An aspartate on a β-strand, with a lysine, a proline and a few hydrophobic side chains nearby, marks this site on the archaeal 50S ribosomal protein L30e. The binder is a nanobody of 113 residues. Every structure and every change in binding described here is computed, not measured.

The target sequence: MDISVKIKKAETNGNLIIGLNSVMVAVRQGNLSDVILSSNCPGNIRDDVTYTAKLSKVPVADFDGDSSDLGEICRKPFNISVLGLSEKKA

The starting nanobody: DVQLVESGGGLVQPGGSLRLSCAASESISSFYRMAWYRQGPGEQRELVAVISFLGLPTYADSVKGRFTISRDNAKNMVYLLMSNLRPEDTAVYYCNRGPSGPWGQGTQVTVSS

Folding the sequences together gives this model.
Amino acid sequence: MDISVKIKKAETNGNLIIGLNSVMVAVRQGNLSDVILSSNCPGNIRDDVTYTAKLSKVPVADFDGDSSDLGEICRKPFNISVLGLSEKKA
Amino acid sequence: DVQLVESGGGLVQPGGSLRLSCAASESISSFYRMAWYRQGPGEQRELVAVISFLGLPTYADSVKGRFTISRDNAKNMVYLLMSNLRPEDTAVYYCNRGPSGPWGQGTQVTVSS
Repeated sequence: MDISVKIKKAETNGNLIIGLNSVMVAVRQGNLSDVILSSNCPGNIRDDVTYTAKLSKVPVADFDGDSSDLGEICRKPFNISVLGLSEKKA
Repeated sequence: DVQLVESGGGLVQPGGSLRLSCAASESISSFYRMAWYRQGPGEQRELVAVISFLGLPTYADSVKGRFTISRDNAKNMVYLLMSNLRPEDTAVYYCNRGPSGPWGQGTQVTVSS
């Protein structure tokens, strides 16, 4: 199952965390399954996110597409460089 | 509520292999990360391996290269394939979604020299 299919499923179920600030909060709270970065994510942001996710044992995946492609997959009218896949709590 | 039942443990010689299974009593969400933890005699419970929604594994340094976590969402199963087992891997192994309970009974793995 490729990453695009899983992102679309997460979008449908309301399991997306969008944007750097929201993703970083979620990583620290332990509410995140994965972090996904666009191919054109700025290097300083990529480094910060990767470091923080590693400390929380959250894997970081590279999306095979730029921030415009990632926005489209998420059905948003804006570019997305940093995306999180969240766990819902009961 | 979801109950998680661990199985597949046993007594094994050093260098041996075991595959642990984690069965859910109800469907588990495909968006949840799943993890294996272990607790040795007199030790605190520690994280061993995590499998994310994307299917990406993360391992504790002590087991990296020897253990493999996987999930089968269609069967509501999570597995831990343990290879090249050592006496220090002796522990009760638990599967869970996160570090907070509730915990099942676990499955005992004993690596006897």

Residues are numbered sequentially along each chain, not by an antibody scheme. At the start, the nanobody's CDR2 loop meets the target's D34, K6 and P59, while CDR1 rests against its E87. Each variant is compared with the parent, the best design so far. All mutations are in the nanobody.

## Glutamate at 52

What does S52→E do to the strength of the complex? It is predicted to weaken it greatly. In the parent, this CDR2 serine hydrogen-bonds to the target's D34 and lies against its P59; the variant finds no reliable binding position. Glutamate probably brings too much length, and a like charge, next to the aspartate.

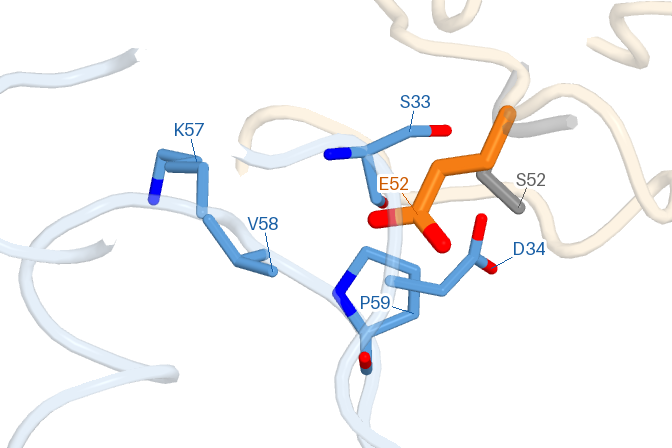
S52→E overlaid on the parent's pose near target D34 and P59, with the old side chain gray, the new one orange and target residues blue. The close-ups each come from a single predicted structure, whose polar contacts are dashed; the description keeps to bonds found in a majority of the models.

## Phenylalanine at 32

Can Y32→F be regarded as beneficial for engaging the target? No, it is predicted to be inconsequential. Either ring at this CDR1 position rests on the target's E87, so the hydroxyl seems to add little in this arrangement. The parent stays.

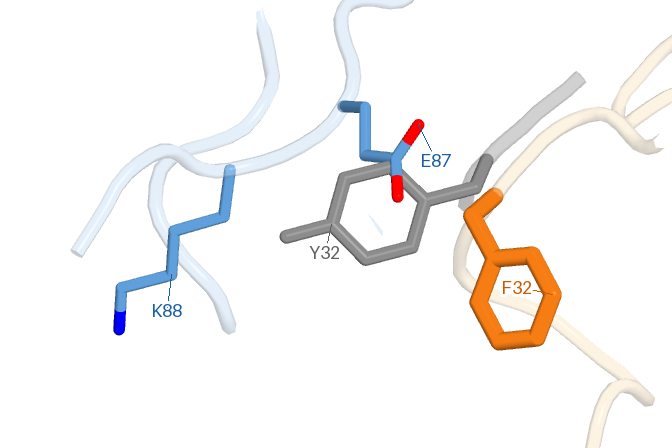
Y32→F beside target E87 and K88.

## Positions 32, 52 and 55

Is there any binding benefit from Y32→D, S52→A and G55→D? None; the set is a severe predicted liability, with no dependable pose. Aspartate replaces the ring beside the target's acidic E87, and alanine cannot hydrogen-bond to its D34. G55, in CDR2, only grazed the target's K6. The first two changes are plausible culprits, but neither is isolated.

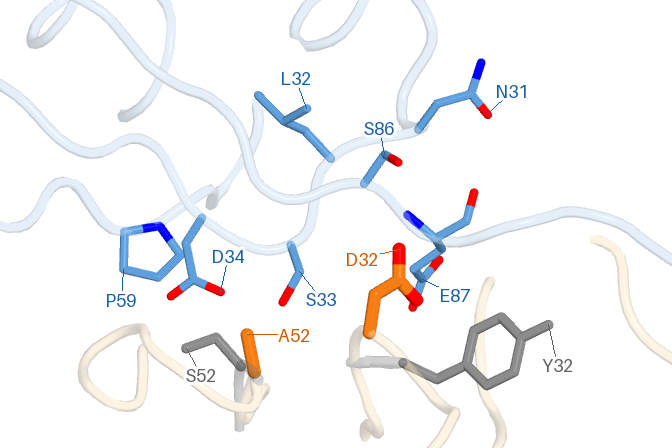
Y32→D and S52→A overlaid on the parent's pose near target D34, P59 and E87.

## A change in each CDR

How do R33→Y, L54→I and R97→P affect the complex? They weaken it sharply in the model, leaving its geometry uncertain. Both arginines lay by the target's E87, R97 only marginally, so positive charge is withdrawn from an acid. L54 nestled among the target's K6, D34, I36 and L85, where isoleucine's earlier branch may fit poorly. Any of the three could be responsible.

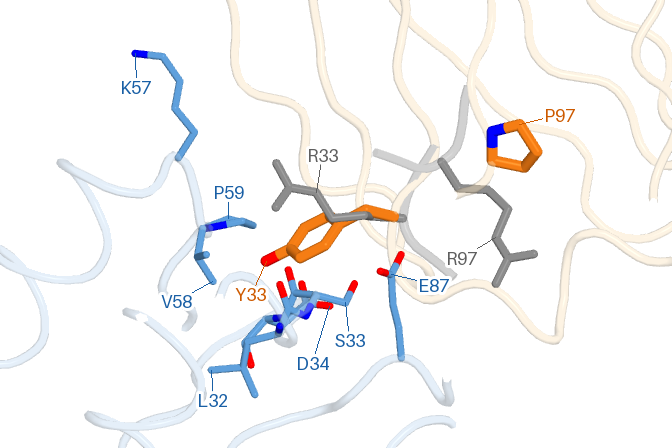
R33→Y and R97→P overlaid on the parent's pose near target S33, K57 and E87.

## Positions 30 and 52

Are S30→G and S52→T beneficial? No, they are predicted to be highly detrimental, and the variant cannot be placed with confidence. S30, in CDR1, had no lasting contact with the target, so suspicion falls on position 52. Threonine keeps a hydroxyl, but its extra methyl may crowd the space by the target's D34 and P59.

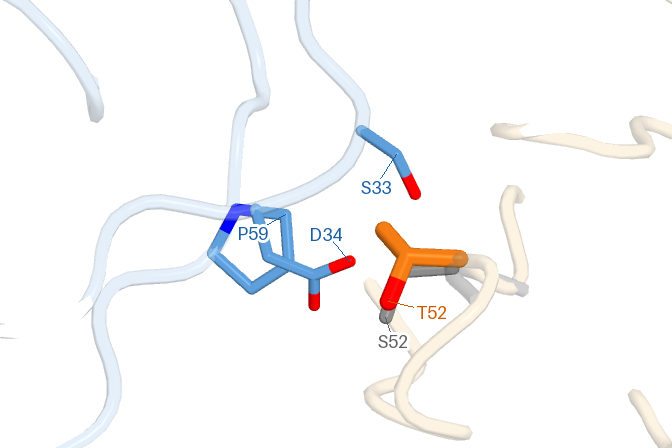
S52→T overlaid on the parent's pose near target S33, D34 and P59.

## Glutamate at 55

Does binding gain anything from G55→E? Yes, there is a predicted benefit. Where glycine merely brushed the target's K6, glutamate forms a salt bridge with it. Reaching this helical lysine with an opposite charge is the likely source of the gain. E55 is carried forward in the new parent.

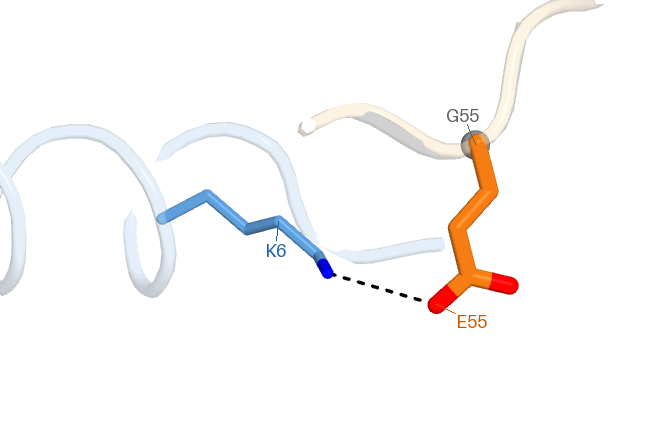
G55→E beside target K6.

## Methionine at 56

What does L56→M in CDR2 do to the complex? It is computed to weaken it. Leucine touched the target's P59, and methionine extends to V60 and A61 as well. However, the nanobody's F31 leaves the target's K9, and its R33 loses a salt bridge to E87. The longer side chain may shift the binder, giving up more than it gains.

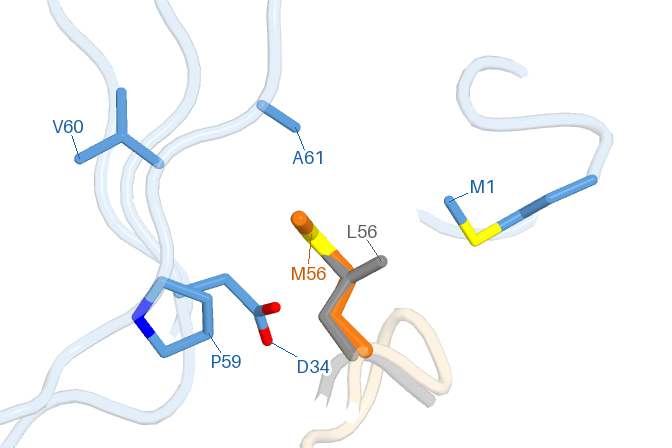
L56→M beside target P59, V60 and A61.

## Positions 30, 32 and 53

Do S30→A, Y32→G and F53→N help engagement? No, they are predicted to harm it badly, and no credible pose emerges. S30 had no steady partner, and Y32 only skims the target's E87 in this parent. F53, however, lay on the target's K6 and L85, with backbone hydrogen bonds to S33 and D34. Asparagine offers little nonpolar surface, a likely cost, though glycine could also loosen CDR1.

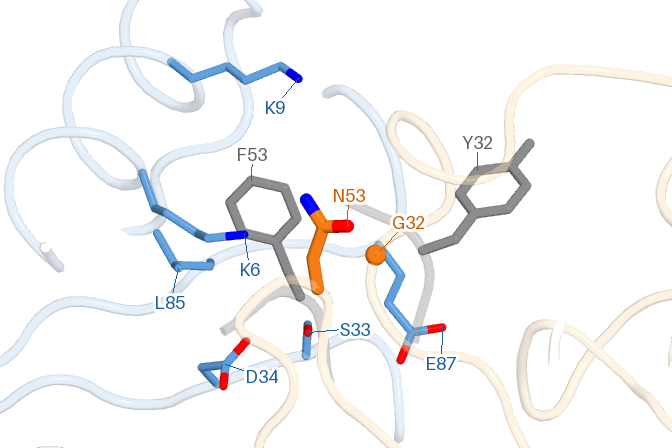
F53→N and Y32→G overlaid on the parent's pose near target K6, L85 and E87.

## Positions 52 and 53

Any benefit from S52→R with F53→W? None; the predicted penalty is large, and the binding mode is unresolved. Arginine could in principle pair with the target's D34, and tryptophan could cover its K6 and L85. Yet both are larger than the residues they replace, and matching chemistry probably cannot make up for lack of room.

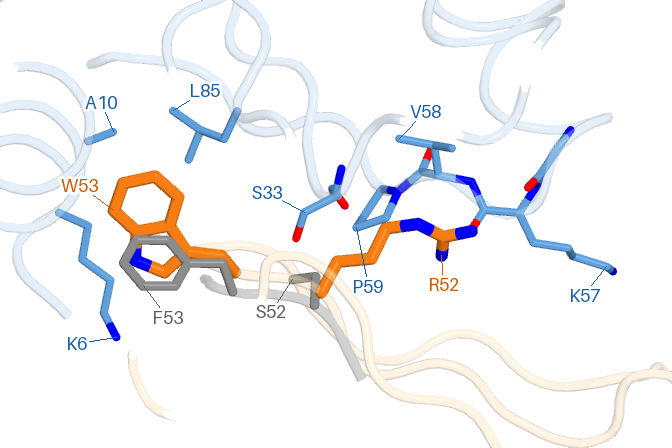
F53→W and S52→R overlaid on the parent's pose near target K6, P59 and L85.

## Positions 29 and 30

What do S29→Y and S30→G in CDR1 do to the complex? They are predicted to strengthen it. S29 barely reached the target's K9, and neither new residue holds a contact, so there is no direct explanation. Elsewhere, the nanobody's L54 trades the target's M1 for I3, E55 settles against K6, and L47 and T58 both leave K57.

Both mutations pass into the parent. Since G30 is tolerated here, threonine looks the likelier cause of the earlier loss with S30→G and S52→T.

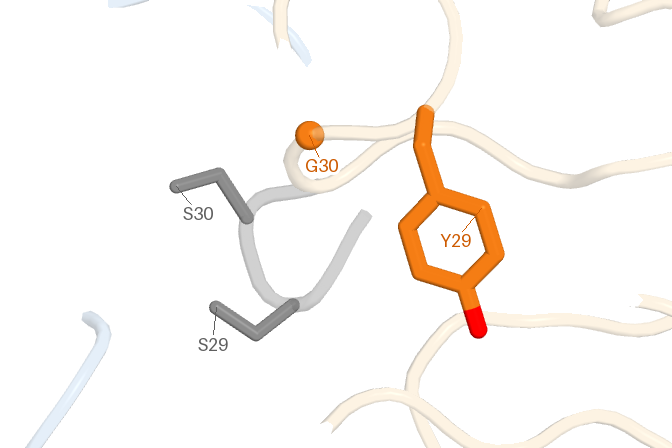
S29→Y and S30→G, with the old binder overlaid on the new pose and no target residue close enough to draw.

## Positions 31 and 100

Can F31→I with S100→D be called beneficial? No, the pair is detrimental in the model. In CDR1, phenylalanine spanned the target's K9, A10, N13, N15 and E87, whereas isoleucine reaches just N15 and L85. Position 100, in CDR3, has no steady contact either way.

The nanobody's F53 gains contact with L85, but R33 loses a hydrogen bond to the target's K57 backbone, and E55 no longer lies along K6. These losses may outweigh the gain, although the added charge could matter too.

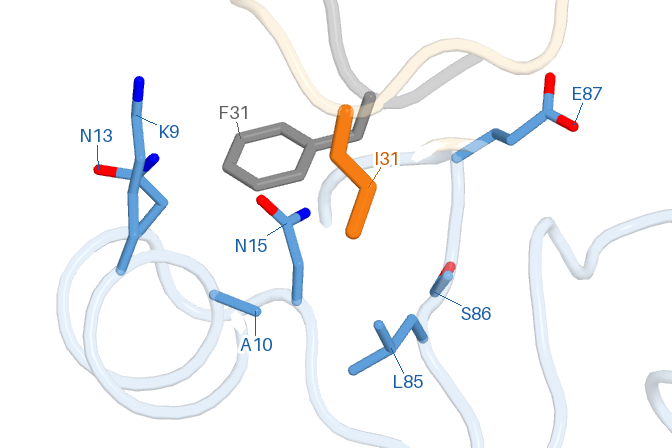
F31→I near target K9, A10, N15, L85 and E87.

## Tryptophan at 55

Is anything gained from E55→W? No, it is a major predicted liability, leaving no trustworthy pose. Glutamate both lay against the target's K6 and paired with its charge. Because glycine was tolerated here, losing the salt bridge seems insufficient as an explanation; the bulky ring probably also disrupts CDR2.

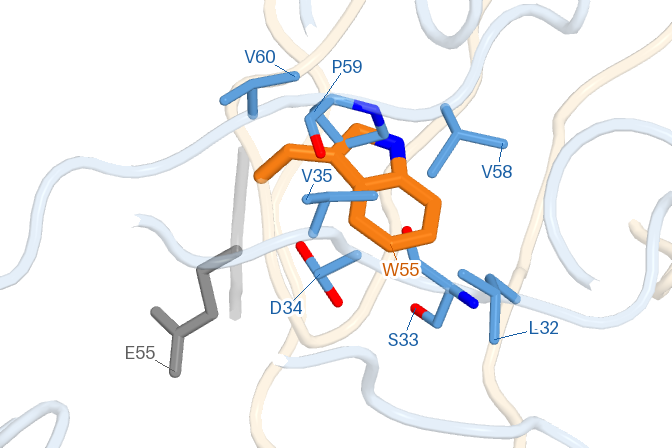
E55→W overlaid on the parent's pose near target S33, D34 and P59.

## Positions 32, 54 and 55

How does the complex respond to Y32→V, L54→I and E55→K? It is predicted to be much weaker, with no well-defined placement. Valine removes the ring from the target's E87, isoleucine reshapes the contact with I36 and L85, and lysine puts a like charge opposite K6. Repulsion is an attractive explanation, but the effects cannot be separated.

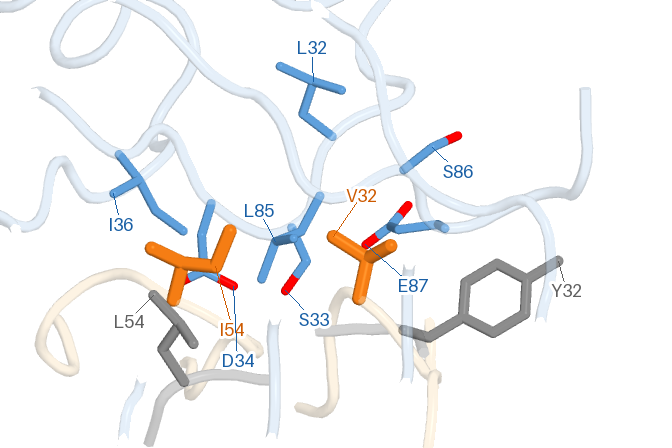
L54→I and Y32→V overlaid on the parent's pose near target D34, I36, L85 and E87.

## Positions 29, 31 and 58

Are Y29→A, F31→I and T58→V good for engagement? Yes, together they are predicted to be beneficial. Position 29 stays clear of the target, and I31 gives up phenylalanine's broad contact, just grazing E87. In CDR2, V58 lies against the target's K57 and P59, where threonine had no steady hold; a methyl in place of a hydroxyl may suit those nonpolar surfaces.

Meanwhile, the nanobody's Y32 gains a hydrogen bond and packing with the target's N15, plus a backbone hydrogen bond to S33. Its R33 loses contacts with the target's G30, L32 and S33. F31→I has now appeared in both a loss and a gain, so its effect may depend on its companions. All three mutations are kept.

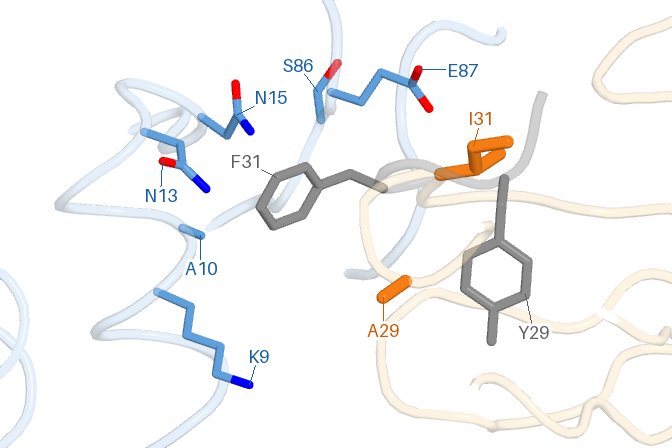
F31→I and Y29→A near target K9, A10, N15 and E87.

## Positions 54 and 56

Does L54→A with L56→Y bring any benefit? None; predicted binding falls steeply, and the pose becomes unreliable. Alanine is too short to replace leucine against the target's K6, D34, I36 and L85, while tyrosine may overcrowd its P59. Either could account for the loss.

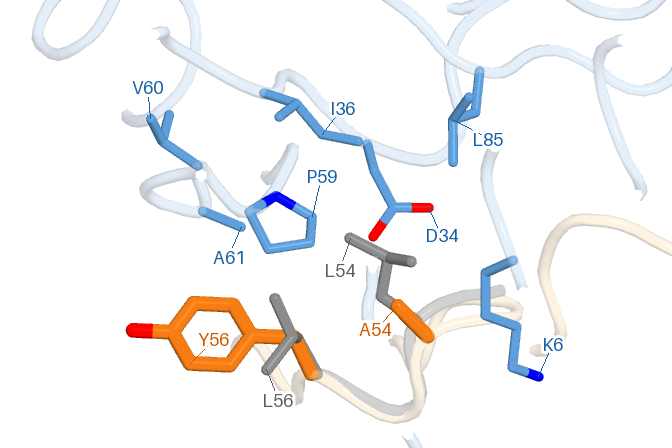
L54→A and L56→Y overlaid on the parent's pose near target K6, I36, P59 and L85.

## Arginines at 30, 52 and 56

What do G30→R, S52→R and L56→R do to the strength of the complex? They reduce it drastically in the model, and no convincing pose remains. G30 hardly touched the target's E87, but S52 and L56 both met its P59, with S52 also bonded to D34. Long, charged side chains probably fit poorly in that space.

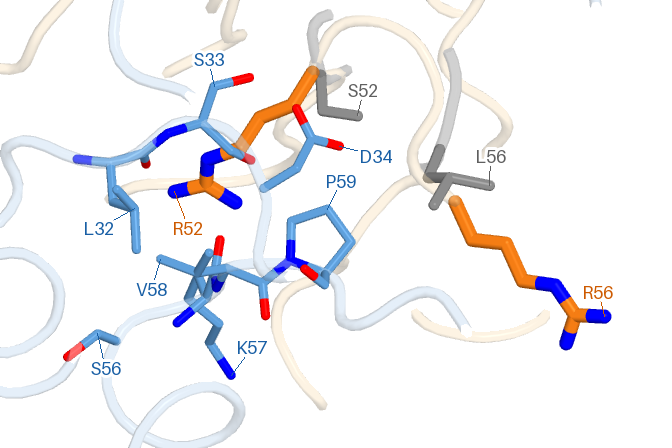
S52→R and L56→R overlaid on the parent's pose near target D34, K57 and P59.

## What this target wants

The best design carries S29→A, S30→G, F31→I, G55→E and T58→V. It has a confidently modelled interface and is predicted to bind far better than the starting nanobody.

Its sequence: DVQLVESGGGLVQPGGSLRLSCAASESIAGIYRMAWYRQGPGEQRELVAVISFLELPVYADSVKGRFTISRDNAKNMVYLLMSNLRPEDTAVYYCNRGPSGPWGQGTQVTVSS

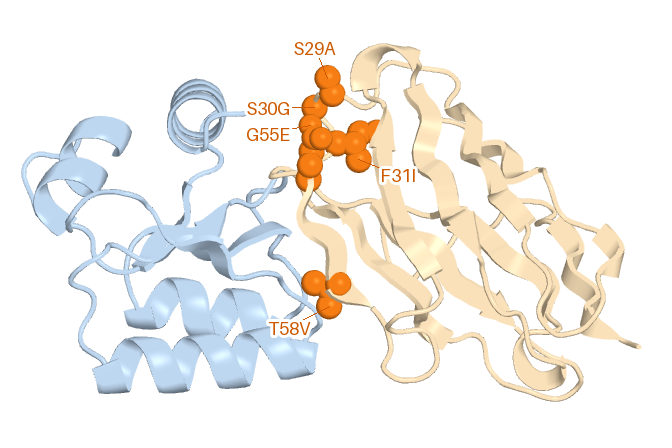
The whole final complex, with the target pale blue, the binder pale orange and side chains that differ from the start as orange spheres.

The predictions favor an interface built on CDR2. Position 52 suits a small hydrogen-bonding serine facing the target's D34; every variant replacing it fares far worse, though only glutamate is tested alone. F53 and L54 supply hydrophobic cover around the target's K6, I36 and L85, with backbone hydrogen bonds from F53. Glutamate at 55 pairs with K6 and is the only gain traced to a single mutation. Compact aliphatic side chains, L56 and V58, suit the target's P59.

Around that core, the nanobody's Y32 spreads across the target's A10, N15, S33, L85, S86 and E87. Its hydroxyl, apparently dispensable at first, may matter now that the residue hydrogen-bonds to N15. R97 in CDR3 forms a salt bridge with E87, and framework L47 rests on K57.

The predictions argue against extra bulk or charge at 52, tryptophan at 55 and methionine at 56. Less certainly, since these changes come only in combinations, they also discourage replacing F53 or L54, placing lysine opposite K6, or removing the ring at 32.